Client: The target is PTS sugar transporter subunit IIB from Clostridia: MKIITVCGMGLGTSLMMKMNIESVLKKLGKSAQIDNVDLGSIKGVDADLIIASKEMETRLNSLKCPKIFINNLIDQSELEQKLRDFFKN

The starting antibody Fv is: VH: EVKLVESGGGLVKPGGSLKLSCAASGFTLSSYFMSWIRQTPEKRLEWVATIAGIGSSAYYPDSVKGRFTISKDNARNTLYLQMSSLRSGDTALYYCTRLDYETIGFSVWGQGTTVTVSS VL: DVLMTQTPLSLPVSLGDQASISCRSSQSLTDFGGITDFEWYLQKPGQSPKLLIYKLSNRASGVPDRFSGSGSGTDFTLKISRVEAEDLGVYYCFQNYHLPPTFGSGTKLEIK

Modelled complex:
């Protein structure tokens, strides 16, 4: 499974977002390849799920890939709930 | 009251090891990103390690990677920094910090614990 | 690593003066017009550092509105419109835009 993260605040924050996803996936008994992509490189991305900060929503709505938008990039509870919902489908 | 209390600092010879502890109270440690930040004798601040959530993911600068390990004991609500192969350049006041969800900044700091590496 | 250079190293002021502290990074901290993970910290004598400004220009909880942060690219500024005695200490800028995250060299604000 391949997850792409999109964050507009830089590489440090993108790393924290990735760390949060890894932590939640381990809790859920799941694994994934997680890579960060900036908006300039998002065209042509092949992924099973995009996880992005909420402010990216309008820029990513045209992509057909499933998407999760989060308000607080390092809030584990928010991410966990949204990933549980994703895996239920 | 949210509080962090560091301990375990001391004097150690080069090549030695120490394990620092950070007791957390007023919040659940496993819900937050935690970091160690050190302040050198020259008063420079340096990031040392960050650990996410329940403790499954951690990152370090190249200067300490392979020598330092950040970890959590969630049952004891305690963060650790295991240090090995210590060098004189590791001499510093070591702070435990909690990152805030909204700011993504170091919003809670302990008082620090001093590590001195000297022959 | 991104080098964060602050000027001046020491800034003597009178109470009520405006103060301005500069932080210059060795690499751009903004790709374009966005919010960046750039912060200011204040360390008062004998205390731990305290978050003052986050995401470039937002004041942390309890920080008075006399503090303002601004900047883009490689040049960043913290302004204090009317310095009070409680503002004395060492100010550090911090970036988490590039890995590893790094702090600035520090600026000591002191009374003349």
């Amino acid at each position: 499974m391949k997850i792409i993260t999109v964050c507009g605040m830089g590489l440090g924050t993108s790393l924290m977002m990735k760390m949060n996803i890894e932590s939640v996936l381990k809790k859920l008994g799941k694994s994934a390849q997680i890579d960060n992509v900036d908006l300039g490189s998002i065209k042509g991305v092949d992924a099973d799920l995009i996880i992005a900060s909420k402010e990216m929503e309008t820029r990513l709505n045209s992509l057909k890939c499933p998407k999760i938008f989060i308000n607080n990039l390092i809030d584990q509870s928010e991410l966990e709930q949204k990933l549980r919902d994703f895996f239920k489908n | 009251e949210v509080k962090l209390v560091e301990s375990g600092g001391g004097l150690v010879k080069p090549g030695g090891s120490l394990k620092l502890s950070c007791a957390a109270s007023g919040f659940t440690l496993s819900s937050y990103f935690m970091s160690w930040i050190r302040q050198t004798p020259e008063k420079r601040l340096e990031w040392v390690a960050t650990i996410a959530g329940i403790g499954s993911s951690a990152y370090y600068p190249d200067s300490v990677k392979g020598r330092f390990t950040i970890s959590k004991d969630n049952a004891r609500n305690t963060l650790y920094l295991q240090m090995s192969s210590l060098r004189s350049g590791d001499t510093a006041l070591y702070y435990c910090t909690r990152l805030d969800y909204e700011t993504i900044g170091f919003s809670v700091w302990g008082q620090g614990t001093t590590v001195t590496v000297s022959s | 690593d991104v080098l964060m250079t602050q000027t001046p190293l020491s800034l003597p002021v009178s109470l009520g003066d405006q103060a301005s502290i500069s932080c210059r990074s060795s690499q751009s901290l903004t790709d374009f017009g966005g919010i960046t993970d750039f912060e200011w910290y204040l360390q008062k004598p004998g205390q731990s550092p305290k978050l003052l400004i986050y995401k470039l220009s937002n004041r942390a909880s309890g920080v008075p509105d006399r503090f303002s942060g601004s900047g883009s690219g490689t040049d960043f500024t913290l302004k204090i419109s009317r310095v009070e005695a409680e503002d004395l200490g060492v100010y550090y800028c911090f970036q988490n835009y590039h890995l590893p995250p790094t702090f600035g060299s520090g600026t000591k604000l002191e009374i003349k």

Consultant: Every structure and binding outcome here is a computed prediction, not a measurement.

Client: Numbering sequentially along each chain, what about HC Ser56→Ala/Ser107→Asp?

Consultant: HC Ser56 hydrogen-bonds to target Ser23 and rests against Lys26; HC Ser107 has no stable contact. Predicted binding is weaker. Alanine lacks the hydroxyl for that bond, a possible cost, while the aspartate stays unengaged.

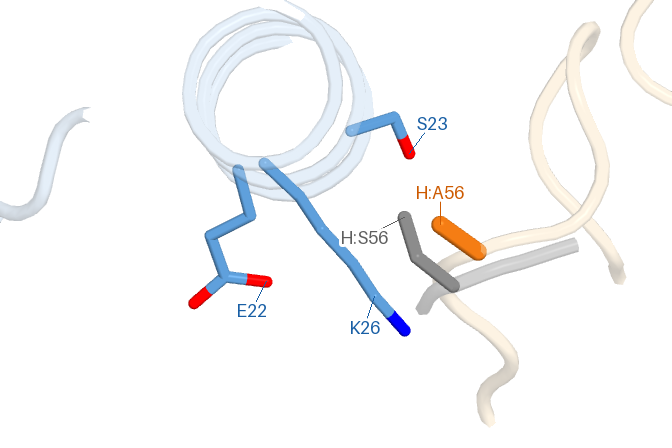
HC Ser56→Ala beside target Ser23 and Lys26, with old side chains gray, new ones orange and target residues blue. These views use one predicted model apiece and draw its polar contacts as dashes; a bond that most other predictions lack is treated as absent in the text.

Client: And HC Gly53→Arg/Tyr101→Phe?

Consultant: HC Gly53 grazes target Ser23 and Gln76, while HC Tyr101 lies against Asn72, Ile74 and Asp75. The mutant is far inferior by the score, with no reliable pose. Arginine may crowd the glycine site, or the tyrosine's hydroxyl may matter.

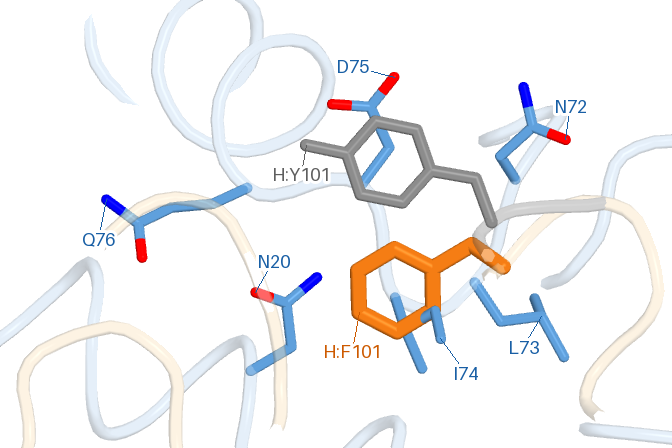
HC Tyr101→Phe overlaid on the parent's pose, near target Asn72, Ile74 and Asp75.

Client: What of LC Asp37→Lys/Tyr97→Phe?

Consultant: LC Asp37 hydrogen-bonds to target Thr13. LC Tyr97 covers Met9 and Gly10, with backbone bonds to Leu11 and Gly12. Predicted binding is much weaker. No dependable complex emerges; replacing an acceptor with a positive charge is one suspect.

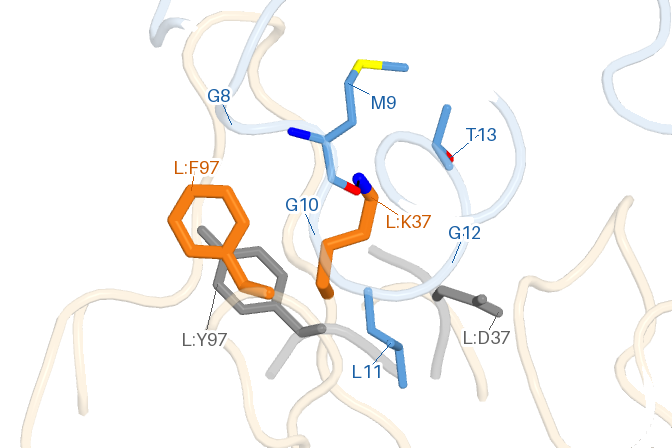
LC Asp37→Lys/Tyr97→Phe beside target Gly8 through Thr13.

Client: LC Asn96→Thr/Leu99→Met?

Consultant: LC Asn96 makes a backbone bond with target Gly12, and LC Leu99 nestles against Leu11, Gly12 and Leu15. This is far inferior by the score. The pose is uncertain, so contacts cannot explain it.

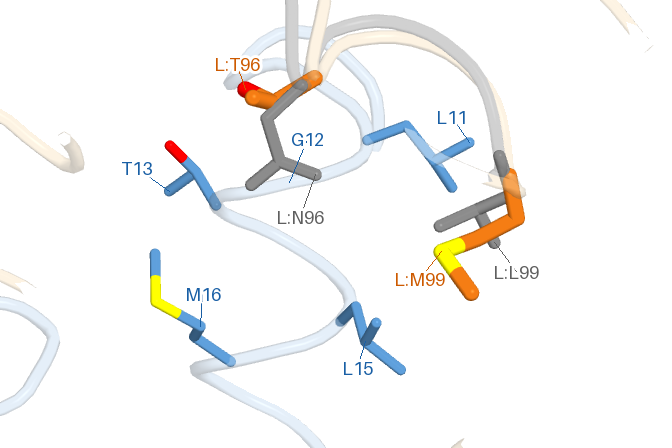
LC Asn96→Thr/Leu99→Met near target Leu11, Gly12 and Leu15.

Client: How about HC Ile54→Tyr/Ser56→Ala with LC Asn96→Leu?

Consultant: HC Ile54 only brushes target Ser23, Lys27 and Gln76; the other two sit as before, at Ser23 and Gly12. Predicted binding is stronger, and this becomes the parent sequence. The tyrosine lies across Ser23, Val24, Lys27, Gln76 and Glu80, hydrogen-bonding to all but Val24. HC Ala56 meets Ser23 and Lys26, and LC Leu96 keeps the backbone bond while adding Met16. The larger contact surface probably helps, though no edit is isolated.

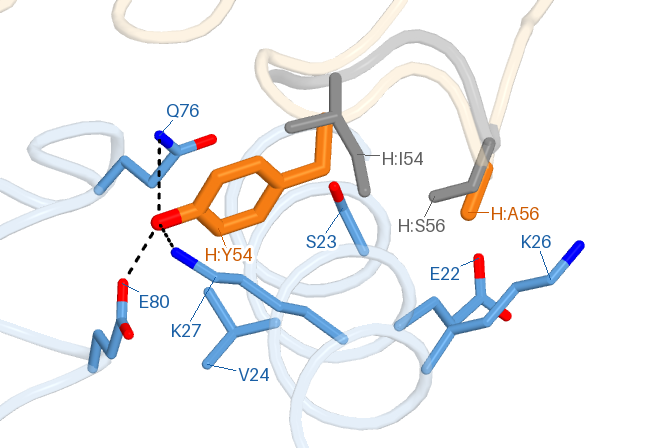
HC Ile54→Tyr/Ser56→Ala near target Ser23, Lys26, Lys27, Gln76 and Glu80.

Client: Then HC Tyr54→Phe/Ala58→Thr with LC Asp37→Ile?

Consultant: HC Tyr54 has the network just described, HC Ala58 skims target Met19, and LC Asp37 bonds to Thr13. Predicted binding weakens. Phenylalanine keeps the backbone bonds but loses the side-chain ones and Glu80, isoleucine merely leans on Thr13, and threonine changes little. Those polar partners likely prefer polar groups.

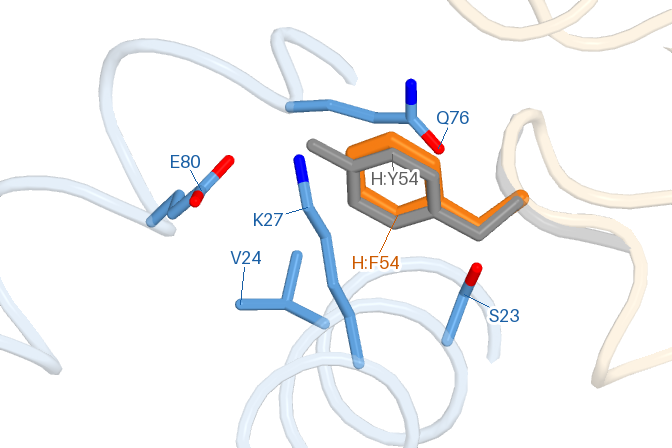
HC Tyr54→Phe near target Lys27, Gln76 and Glu80.

Client: What does HC Thr50→Val/Glu102→Lys do?

Consultant: HC Thr50 hardly reaches target Met19, and HC Glu102 hardly reaches Asn72. The mutant is superior by the score and becomes the parent sequence. Valine settles against Met19, plausibly because a methyl suits methionine better than a hydroxyl. Lysine stays peripheral, though its charge could contribute.

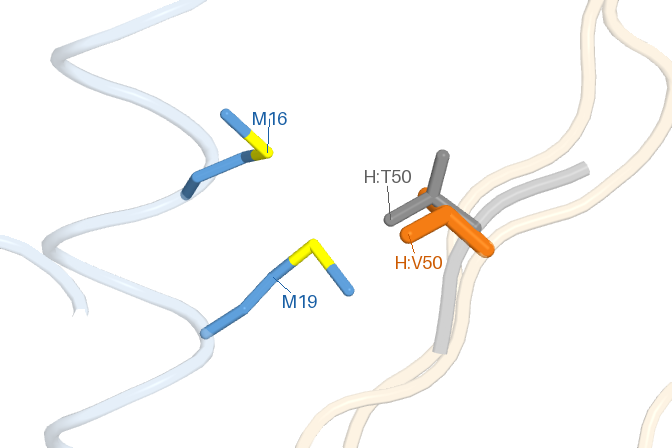
HC Thr50→Val near target Met16 and Met19.

Client: And LC Asp31→Pro/Gly33→Leu?

Consultant: Neither original residue holds a lasting target contact. Predicted binding strengthens, so both edits enter the parent sequence. Proline meets target Met9; leucine contacts Gly8, Glu55 and Met56 and forms a backbone bond with Gly8. Nonpolar side chains seem to suit these methionines, and proline may stiffen the loop.

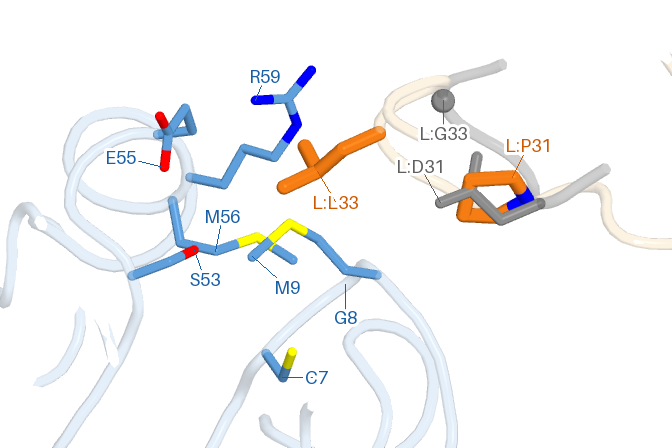
LC Asp31→Pro/Gly33→Leu near target Gly8, Met9, Glu55 and Met56.

Client: HC Val50→Pro with LC Leu99→Arg?

Consultant: HC Val50 touches target Met19; LC Leu99 touches Leu11, Gly12 and Leu15. By the score, this is far inferior. Proline retains Met19, and arginine bonds to Ser14 and the Leu11 backbone but loses Gly12. A charge between leucines may be costly, and proline may distort its strand.

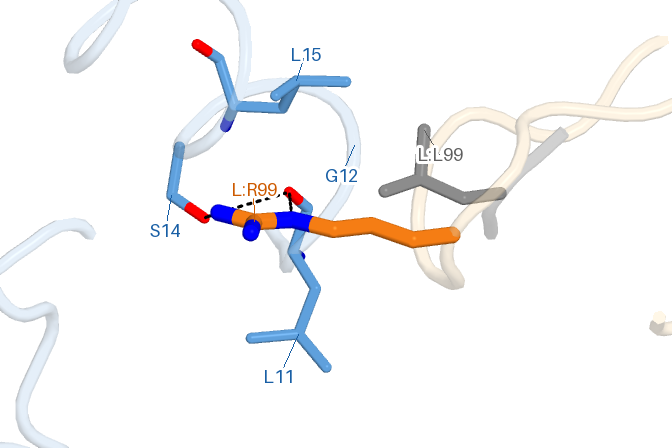
LC Leu99→Arg near target Leu11, Gly12, Ser14 and Leu15.

Client: What about HC Ser31→Gly with LC Leu99→Val?

Consultant: HC Ser31 grazes target Gln76, and LC Leu99 fills that same leucine patch. Predicted binding is weaker. Glycine remains marginal, while valine keeps Leu11 and Leu15 but misses Gly12, perhaps being too short.

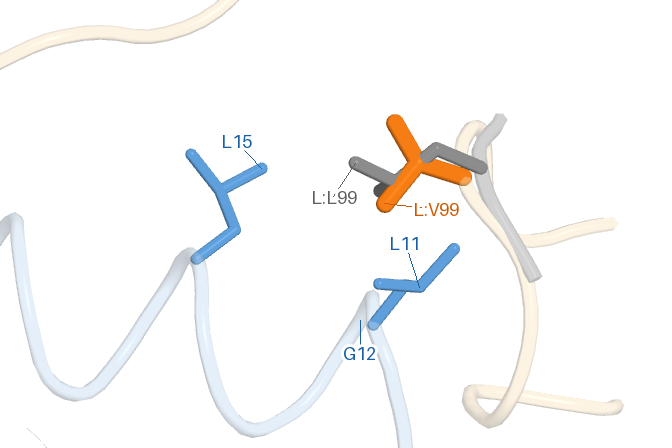
LC Leu99→Val near target Leu11, Gly12 and Leu15.

Client: LC Ile35→Glu/Leu96→Phe?

Consultant: LC Ile35 skims target Met9; LC Leu96 fits against Gly12 and Met16. The mutant is inferior by the score. Glutamate finds no partner, phenylalanine keeps Met16 and the backbone bond but fits less closely at Gly12, and LC Pro31 and Tyr97 lose Met9. Added charge or bulk may unsettle these loops.

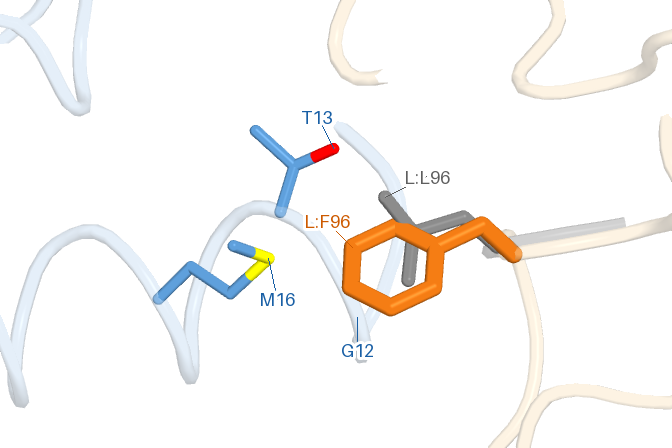
LC Leu96→Phe near target Gly12, Thr13 and Met16.

Client: How does HC Ser31→Gln/Gly53→Lys with LC Leu96→Asn fare?

Consultant: HC Ser31 and Gly53 lie at the edge of target Gln76, and LC Leu96 contacts Gly12 and Met16. Predicted binding is far weaker, without a trustworthy pose. Both mutants with a long, positive residue at HC 53 behave this way, hinting at limited room, though both carry other edits.

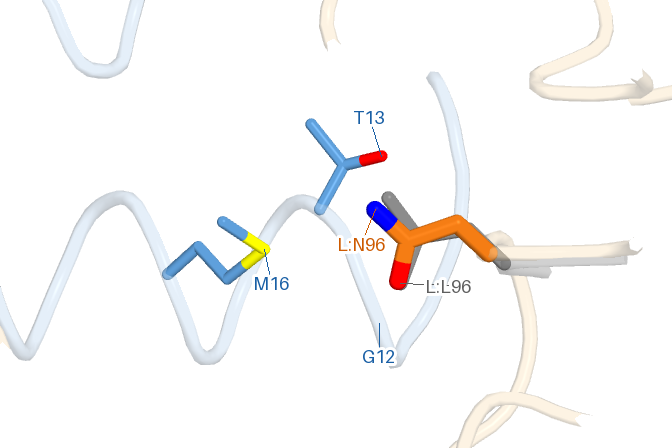
LC Leu96→Asn overlaid on the parent's pose, near target Gly12 and Met16.

Client: And HC Ile51→Ala/Tyr59→Trp?

Consultant: HC Ile51 brushes target Met19, while HC Tyr59 covers Leu15 and Met19. It is inferior by the score. Both replacements keep those contacts, but HC Tyr54 loosens against Ser23, Val24 and Glu80. Either size change might shift their shared loop.

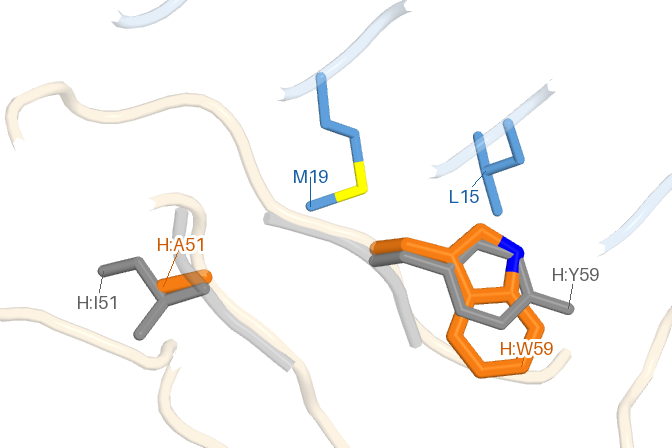
HC Ile51→Ala/Tyr59→Trp near target Leu15 and Met19.

Client: HC Tyr54→Pro with LC Leu99→His?

Consultant: HC Tyr54 spans target Ser23 to Glu80, and LC Leu99 sits on Leu11, Gly12 and Leu15. Predicted binding is much weaker. Proline retains only Ser23 and Gln76, without hydrogen bonds, and histidine scarcely meets the leucines. Two anchors appear to weaken together.

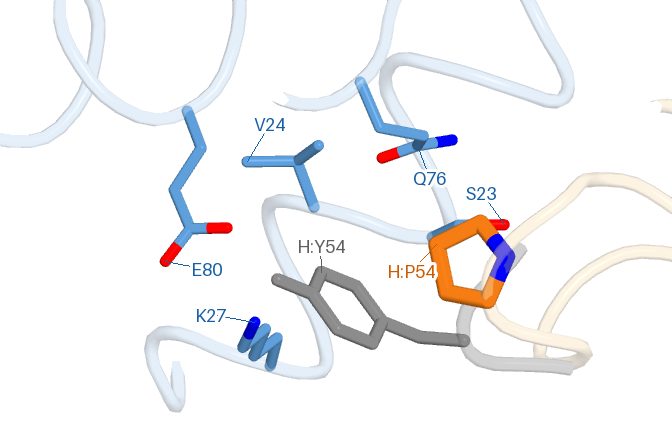
HC Tyr54→Pro near target Ser23, Val24, Lys27, Gln76 and Glu80.

Client: What of LC Leu96→Asn/Tyr97→Arg?

Consultant: LC Leu96 contacts target Gly12 and Met16; LC Tyr97 covers Met9 and Gly10 and bonds to the Leu11 and Gly12 backbone. The mutant is far inferior by the score. Asparagine gives up Met16, and arginine loses Met9 and the Gly12 bond. Both methionines probably prefer less polar neighbors.

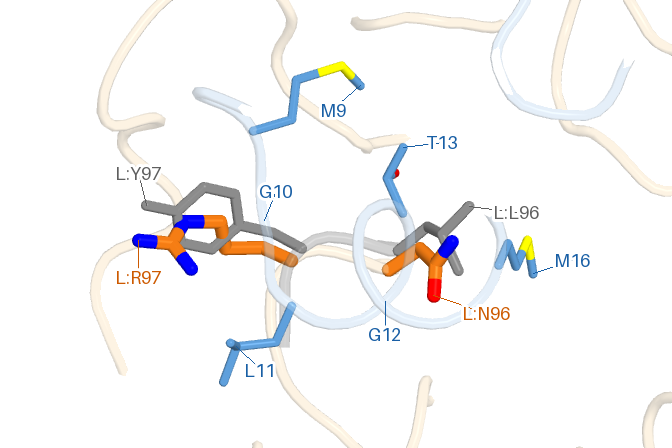
LC Leu96→Asn/Tyr97→Arg near target Met9, Gly12 and Met16.

Client: Which design is best overall?

Consultant: The one carrying HC Thr50→Val/Ile54→Tyr/Ser56→Ala/Glu102→Lys and LC Asp31→Pro/Gly33→Leu/Asn96→Leu. Its predicted binding is far stronger than the starting design's: VH: EVKLVESGGGLVKPGGSLKLSCAASGFTLSSYFMSWIRQTPEKRLEWVAVIAGYGASAYYPDSVKGRFTISKDNARNTLYLQMSSLRSGDTALYYCTRLDYKTIGFSVWGQGTTVTVSS VL: DVLMTQTPLSLPVSLGDQASISCRSSQSLTPFLGITDFEWYLQKPGQSPKLLIYKLSNRASGVPDRFSGSGSGTDFTLKISRVEAEDLGVYYCFQLYHLPPTFGSGTKLEIK

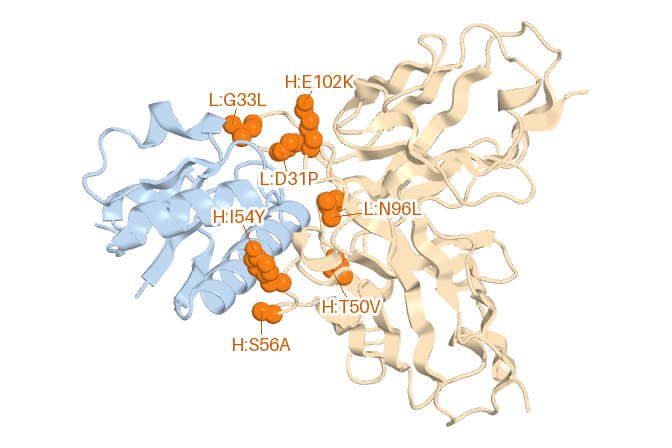
The whole final complex, target pale blue and binder pale orange, with side chains that differ from the start as orange spheres.

Client: So what does this target want?

Consultant: The predictions favor nonpolar cover for its methionines and leucines. HC Phe33, Val50 and Tyr59 surround target Met19; LC Leu96 meets Met16, LC Leu99 meets Leu11 and Leu15, and LC Pro31 and Leu33 reach Met9 and Met56. HC Leu99, Tyr101 and Ile104 cover target Ile74.

They also favor specific hydrogen bonds: tyrosine at HC 54, offering both a ring and a hydroxyl near target Glu80; aspartate at LC 37 for Thr13; and backbone bonds from LC 32, 33, 96 and 97 to the target's Gly8–Gly12 stretch.

They disfavor long, charged residues at HC 53, proline at HC 50 or 54, arginine at LC 97, and every tested replacement of LC Leu99. Since the edits come in combinations, each single-position preference remains an inference.